# Design review: a minibinder against conserved virulence factor B

The target was conserved virulence factor B from Bacteroidota, or possibly one domain of it.

Target sequence: MTGYVKNIREDMGLDLSLQKIGIQHLVDTTDKVLDYLQKNEGVLALTDDSTPEEIKKKLNMSKKAFKKSIGILYKQRMIRIEKDGVYLV

Starting binder sequence: DEEDEELDEEILRIIAYLLFIRVGRRAFREIKNPELRKELVKIFLEVMREIEKQKNLEEIFEAMRKFYRKVRRILRAQ

Structure prediction before any mutation:
């Protein structure tokens, strides 16, 4: 009896920890994108069509993380997303 | 895809605040000029107060954009 209650609590604790780590990672990658834009005349020459290799070379992050970070900045109205790249507003 | 708009806005507020802190910490690490550092402290505290007073997500984002523009200007001046 005690064993299965402990497993349920451990599973819930793991879920909360993974969620917290995910938010922190997203904040980190989003700041990387913003930092690049701030230092590169407000321009980032990457798009949804960019390869994972191009994204990794320029920003040292996965394409998945890049797309999520761009989404966050877009929702905050910090950027424009254009056919040729991402632009600081 | 979230069906609860209130939870989505609360998550967006948390992310916005954490990003504001992260950008501020990065700027304090990178800006060395004492005069520019004093200006950065002033702006950071001003924007922090604006964010903490506001419940409206649009006003929080405007305060953050104001901060980011000022950080960008200070970084260029250095």
């Amino acid at each position: 009896m005690t064993g299965y209650v402990k497993n349920i609590r451990e599973d819930m604790g793991l879920d909360l920890s993974l969620q917290k780590i995910g938010i922190q990672h997203l904040v980190d990658t989003t700041d990387k994108v913003l930092d690049y834009l701030q230092k590169n005349e407000g321009v980032l020459a990457l798009t949804d069509d960019s390869t994972p290799e191009e994204i990794k070379k320029k920003l040292n992050m996965s394409k998945k993380a890049f797309k999520k970070s761009i989404g966050i900045l877009y929702k905050q109205r910090m950027i424009r997303i254009e056919k040729d790249g991402v632009y600081l507003v | 895809d979230e069906e609860d708009e209130e939870l989505d806005e609360e998550i967006l507020r948390i992310i916005a605040y954490l990003l504001f802190i992260r950008v501020g910490r990065r700027a304090f690490r990178e800006i060395k000029n004492p005069e520019l550092r004093k200006e950065l402290v002033k702006i950071f505290l001003e924007v922090m107060r604006e964010i903490e007073k506001q419940k409206n997500l649009e006003e929080i984002f405007e305060a953050m954009r104001k901060f980011y523009r000022k950080v960008r200007r200070i970084l260029r001046a250095q």

All structures and effects here were computed, not measured, with each effect reflecting how a structure prediction model rated the interface.

## 1. L19Y and F61L

In the binder's first helix, Leu19 rested against target Thr30 and Asp31, while Phe61 in the third helix lay on target Gln76. With both mutated, the model found binding far less likely, and the starting design was retained. The variant could not be placed reliably on the target. Tyrosine may have been too bulky at position 19, but neither mutation could be blamed alone.

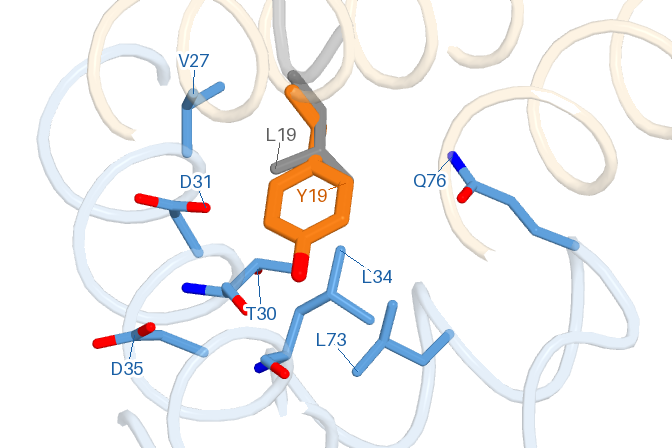
L19Y laid onto the starting pose near target Thr30, Asp31 and Leu34, with the old side chain gray, the new one orange and target residues blue. Throughout, dashed lines are the polar contacts of just the one model drawn; the text goes by what most predictions agree on, which may be fewer bonds.

## 2. L19E

Binder Leu19, which touched target Thr30 and Asp31, became glutamate. This variant was far less likely to bind than the start, by the model, and was dropped. Glu19 still met target Thr30 and hydrogen-bonded to target Gln76, while binder Arg26 lost its hydrogen bond to target Gln38. Partly burying a carboxylate near target Asp31 probably cost more than the new bond repaid.

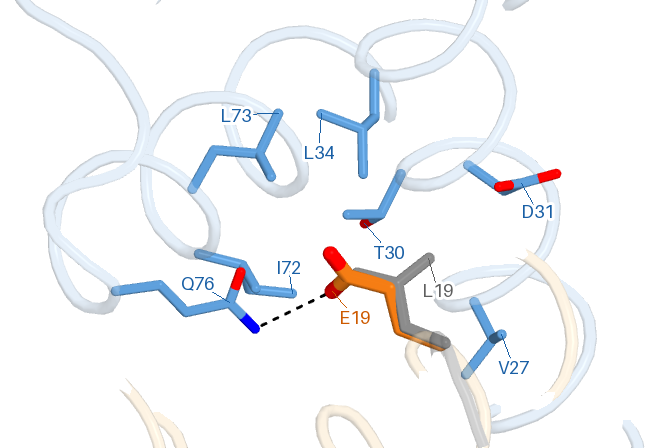
L19E among target Thr30, Asp31, Leu34 and Gln76.

## 3. F61S

Serine replaced binder Phe61, whose ring had leaned on target Gln76. The model judged this variant more likely to bind, and it became the best design so far.

Ser61 hydrogen-bonded to the backbone of target Gln76, which binder Arg65 ceased to do. Binder Leu12 gained contact with target Ile72 and a backbone hydrogen bond to target Gln76, and binder Leu19 reached target Leu34, although binder Arg22 and Arg26 each lost an interaction. The small polar side chain may have satisfied the target backbone while letting the first helix settle closer.

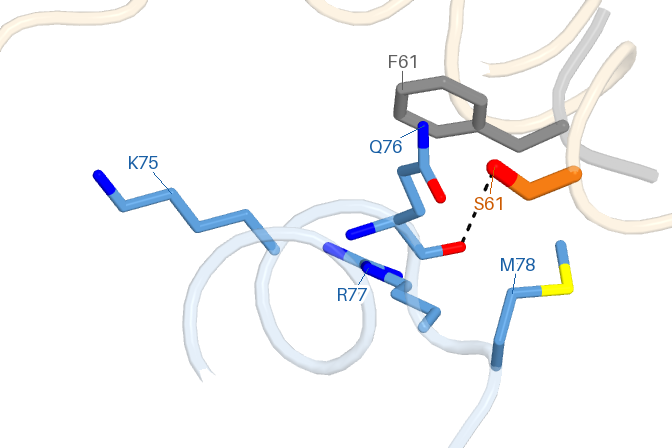
F61S beside target Gln76, Arg77 and Met78.

## 4. L18A

Binder Leu18, which lay against target Val27, was shortened to alanine. The predicted chance of binding hardly moved, so the mutation was not kept. Ala18 still reached Val27, suggesting that a methyl group sufficed there. Elsewhere, binder Tyr17 met target Leu14, and binder Leu19 lost target Leu34.

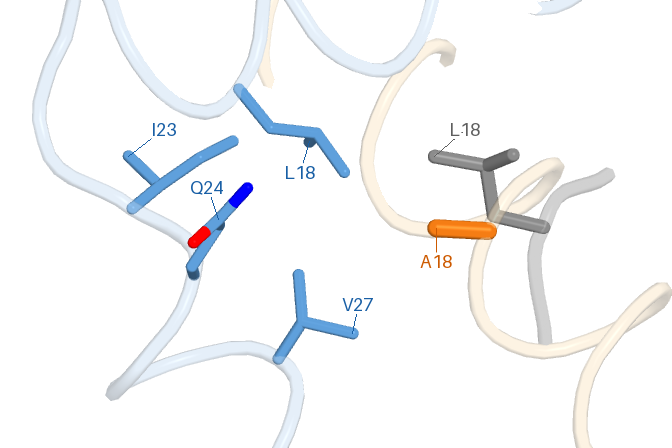
L18A near target Ile23, Gln24 and Val27.

## 5. A16P and E30K

Binder Ala16 grazed target Gln76, and binder Glu30 formed a salt bridge with target Lys39 while sitting near the like charge of target Asp35. By the model, the double variant was about as likely to bind as the best design so far, which stayed in place.

The pose shifted, with Pro16 against target Ile72 and Gln76, and Lys30 near the positive target Lys39. Binder Arg22 gained a salt bridge to target Asp31. These new contacts may have offset the lost bridge and the strain proline usually brings to a helix.

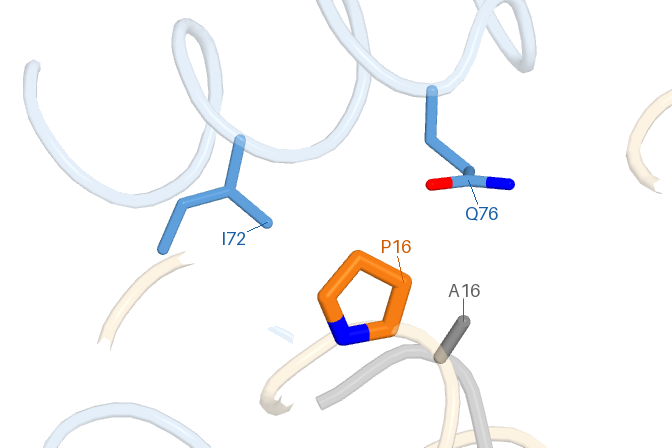
A16P next to target Ile72 and Gln76.

## 6. L57D and R65F

Binder Leu57 only brushed target Lys75, whereas binder Arg65 hydrogen-bonded to the backbone of target Arg77 and lay across target Met78 and Val89. Binding became far less likely in the model, and both mutations were discarded.

Asp57 made no lasting contact, and Phe65 kept only Val89. In the binder's first helix, Leu12, Leu19 and Arg22 each lost a hydrophobic partner. Losing arginine's reach and hydrogen bond was a plausible cause, though the new charge at position 57 could also have contributed.

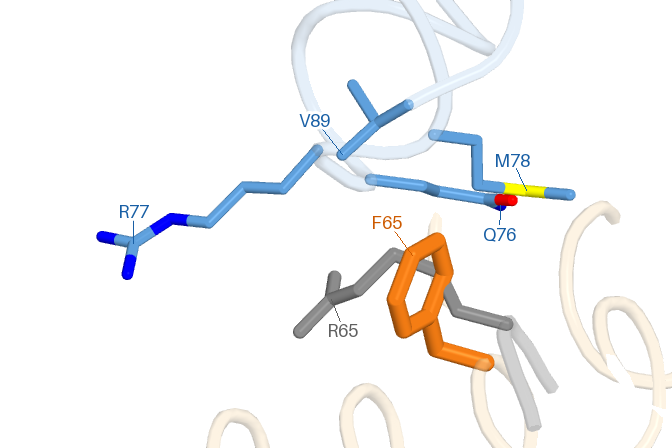
R65F with target Arg77, Met78 and Val89.

## 7. E10R and V23A

Binder Glu10 had no stable partner on the target, and binder Val23 lightly touched target Asp31, Leu34 and Gln38. Together the mutations made binding more likely, by the model, and they joined F61S in the best design so far.

Arg10 lay against target Leu14, Ala23 just grazed target Asp31, and binder Tyr68 gained packing against target Gln38. Arginine may have extended the interface, or alanine may have eased crowding against the target helix; their contributions were not separated.

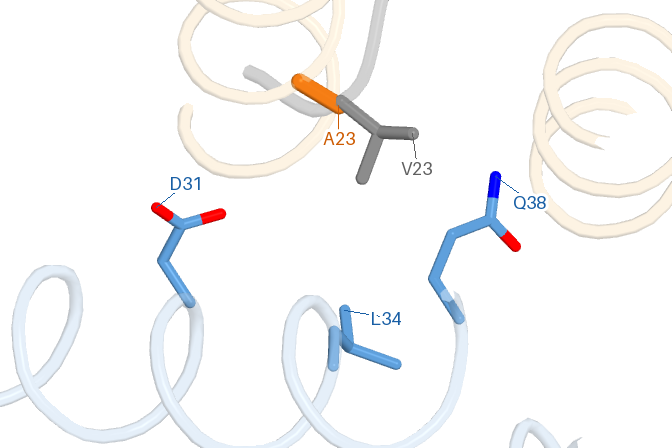
V23A facing target Asp31, Leu34 and Gln38.

## 8. R25K and I51V

Neither binder Arg25, in the first helix, nor Ile51, in the second, touched the target consistently. The model saw essentially no change in the likelihood of binding, and the pair was left out. Lys25 and Val51 also stayed clear of the target, which probably explained why these conservative mutations mattered little.

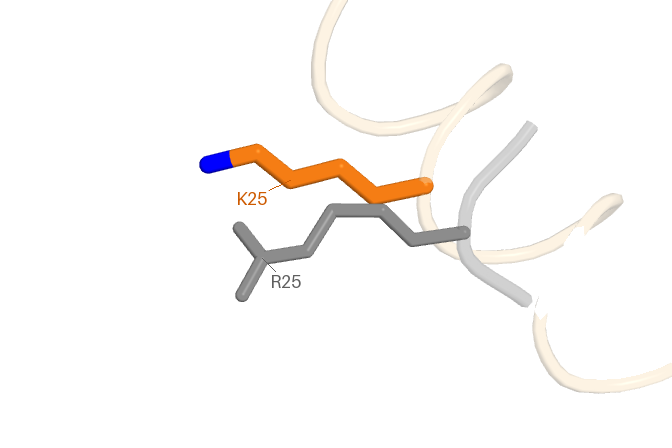
R25K, with no target residue close enough to draw.

## 9. I11L

Binder Ile11, in contact with target Leu18, was exchanged for its isomer leucine. The variant was about as likely to bind in the model and was not adopted. Leu11 only skimmed target Ile23, and binder Ile14 lost contact with target Leu14, so the exact packing in this patch seemed to count for little.

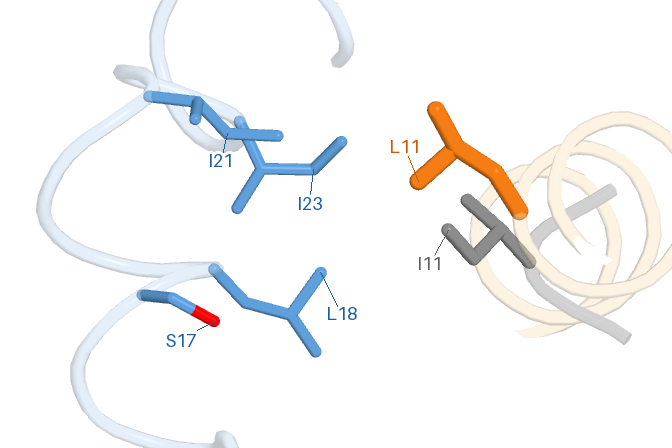
I11L near target Leu18, Ile21 and Ile23.

## 10. A16L and R76N

Binder Ala16 made glancing contact with target Gln76, and binder Arg76 formed a salt bridge with target Glu41. The model rated the variant less likely to bind than the best design so far, and it was set aside.

Asn76 scarcely reached target Glu41. Leu16 pressed on target Gln76, and despite some gains along the first helix, binder Leu12 lost its hold on target Ile72, Lys75 and Gln76. Displacement of Leu12 by its larger neighbor, the missing salt bridge, or both could have been responsible.

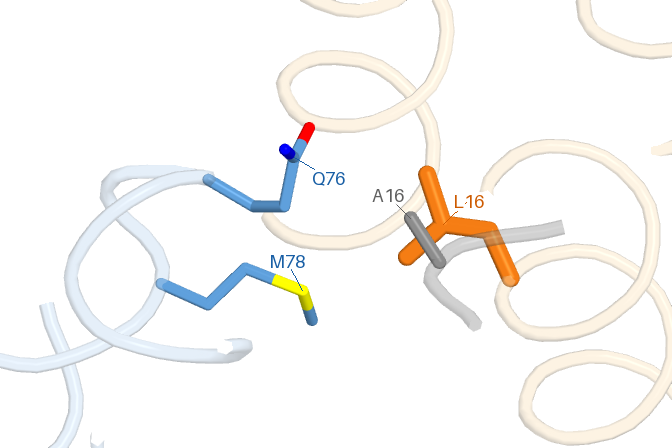
A16L beside target Gln76 and Met78.

## 11. R26D and S61L

Binder Arg26 formed salt bridges with target Asp31 and Asp35, while binder Ser61 hydrogen-bonded to the backbone of target Gln76. Mutating both left the design far less likely to bind, by the model, and neither change was kept.

Asp26 put a negative charge beside both target aspartates. Leu61 touched target Gln76 and Met78 without the hydrogen bond, and binder Met64 lost its contact with Met78. Charge repulsion was a likely contributor, but the variant also removed a serine already predicted to help, so the blame could not be divided.

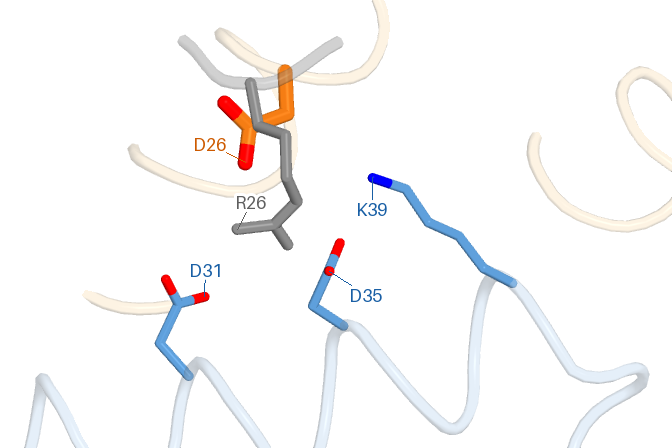
R26D opposite target Asp31, Asp35 and Lys39.

## 12. R25K

Binder Arg25, which lacked a steady target partner, was now changed to lysine alone. Binding was neither more nor less likely in the model, and arginine stayed. Lys25 again found no partner, consistent with a position indifferent to which basic residue it carried.

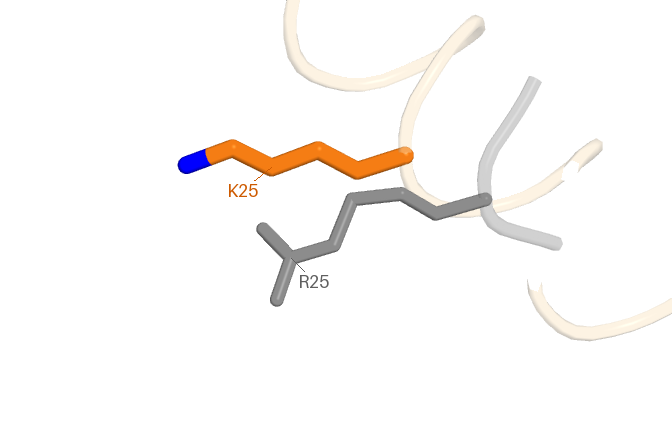
R25K on the binder, with no target residue within drawing range.

## 13. L45K

Lysine replaced Leu45, a residue of the binder's second helix with no persistent target contact. The modelled likelihood of binding held level, and the mutation was not carried forward. Lys45 did not engage the target either, so the added charge was probably too remote to matter.

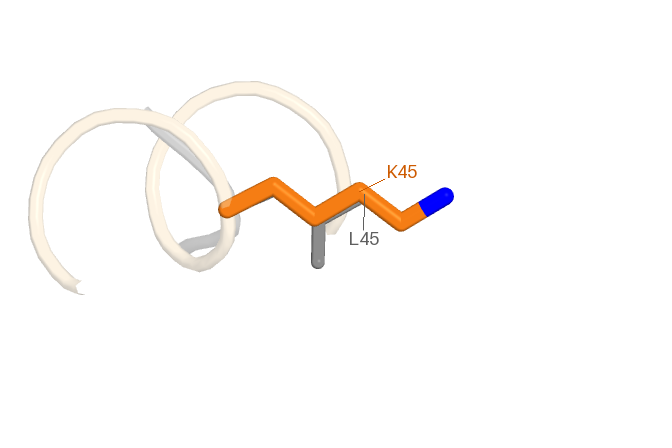
L45K, with no target residue near enough to show.

## 14. D1S and L19M

Asp1, at the binder's N-terminus, had no regular target contact, while binder Leu19 nestled against target Thr30, Asp31 and Leu34. By the model, this variant was about as likely to bind as the best design so far, and did not replace it.

Ser1 remained free, and Met19 kept target Thr30 and Leu34. Binder Ile15 gained target Val27, and binder Tyr17 gained target Met1 and Val5. Flexible, nonpolar methionine apparently filled leucine's role in a way that glutamate had not.

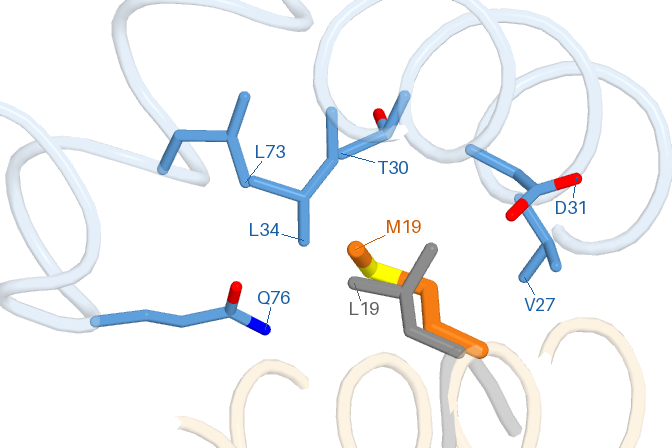
L19M among target Thr30, Asp31 and Leu34.

## 15. R37K

Arg37, in the binder's second helix and without a lasting target contact, became lysine. The model put the chance of binding at about the same level, so arginine was retained. Lys37 likewise stayed off the target, and a new contact between binder Ile15 and target Val27 brought no evident benefit.

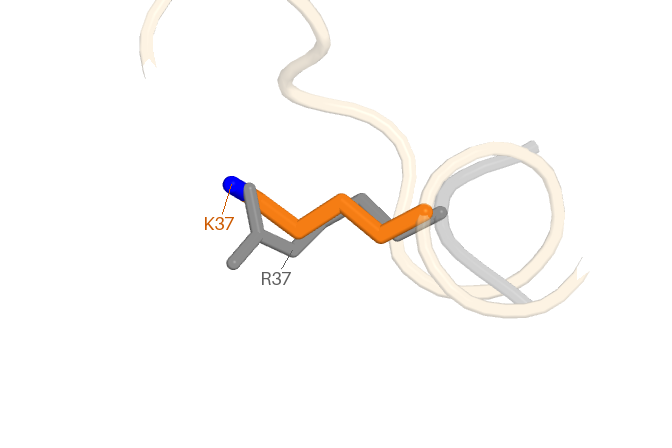
R37K, with no target residue close enough to appear.

## 16. L12A

Binder Leu12, which lay against target Ile72 and Lys75 and made a backbone hydrogen bond to target Gln76, was cut back to alanine. The model found the result far less likely to bind, and it was rejected. Ala12 only brushed target Gln76, and binder Tyr68 lost its packing against target Gln38. Leucine probably anchored the first helix by covering nonpolar surface that a methyl group could not reach.

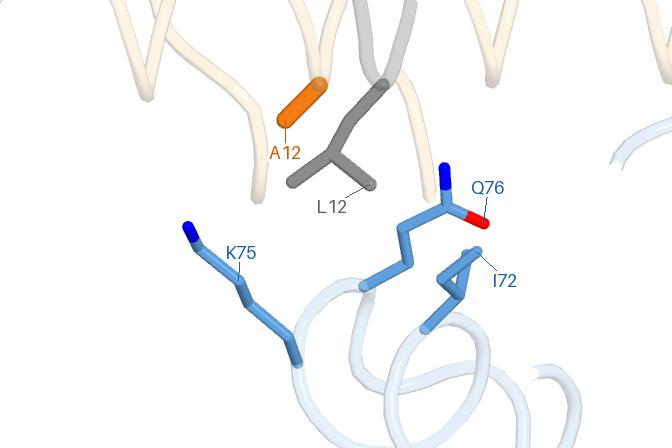
L12A beside target Ile72, Lys75 and Gln76.

## The best design and what the target wants

The best design overall carried E10R, V23A and F61S. By the model it was more likely to bind than the start, and its interface was predicted with confidence.

Final binder sequence: DEEDEELDERILRIIAYLLFIRAGRRAFREIKNPELRKELVKIFLEVMREIEKQKNLEEISEAMRKFYRKVRRILRAQ

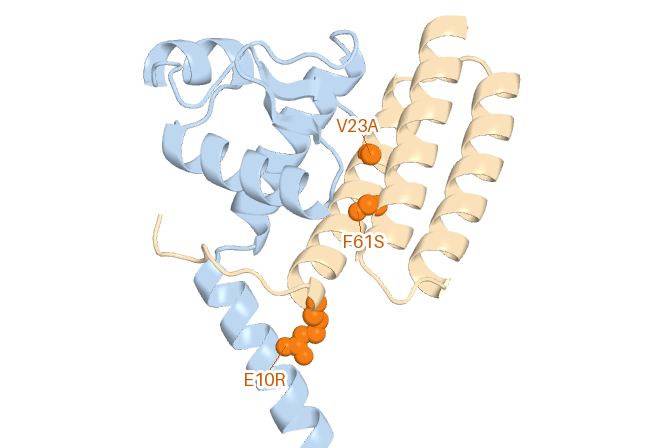
The final complex, with the target pale blue, the binder pale orange and the side chains from E10R, V23A and F61S as orange spheres.

The predictions favored an interface carried by the binder's first and third helices. Single mutations gave the clearest preferences: a large hydrophobic side chain at binder position 12 against target Ile72 and Lys75, a nonpolar one at 19 against target Thr30 and Leu34, and serine over phenylalanine at 61 beside the backbone of target Gln76. Leucine or methionine served at 19, while binder Arg10 and Ala23 were favored as a pair.

Paired mutations suggested, less firmly, keeping binder Arg26 opposite target Asp31 and Asp35, binder Arg65 at the backbone of target Arg77, and binder Arg76 near target Glu41. Binder Ile15, Arg22, Glu58, Met64, Tyr68 and Arg72 also lined the modelled interface but were never varied.

The predictions argued against shrinking binder Leu12 or placing an acid at 19, and more tentatively against an acid at 26 or 57, an aromatic ring at 19 or 65, and leucine at 16 or 61. The mutations tried at binder positions 11 and 18, and those away from the target, left predicted binding about where it was.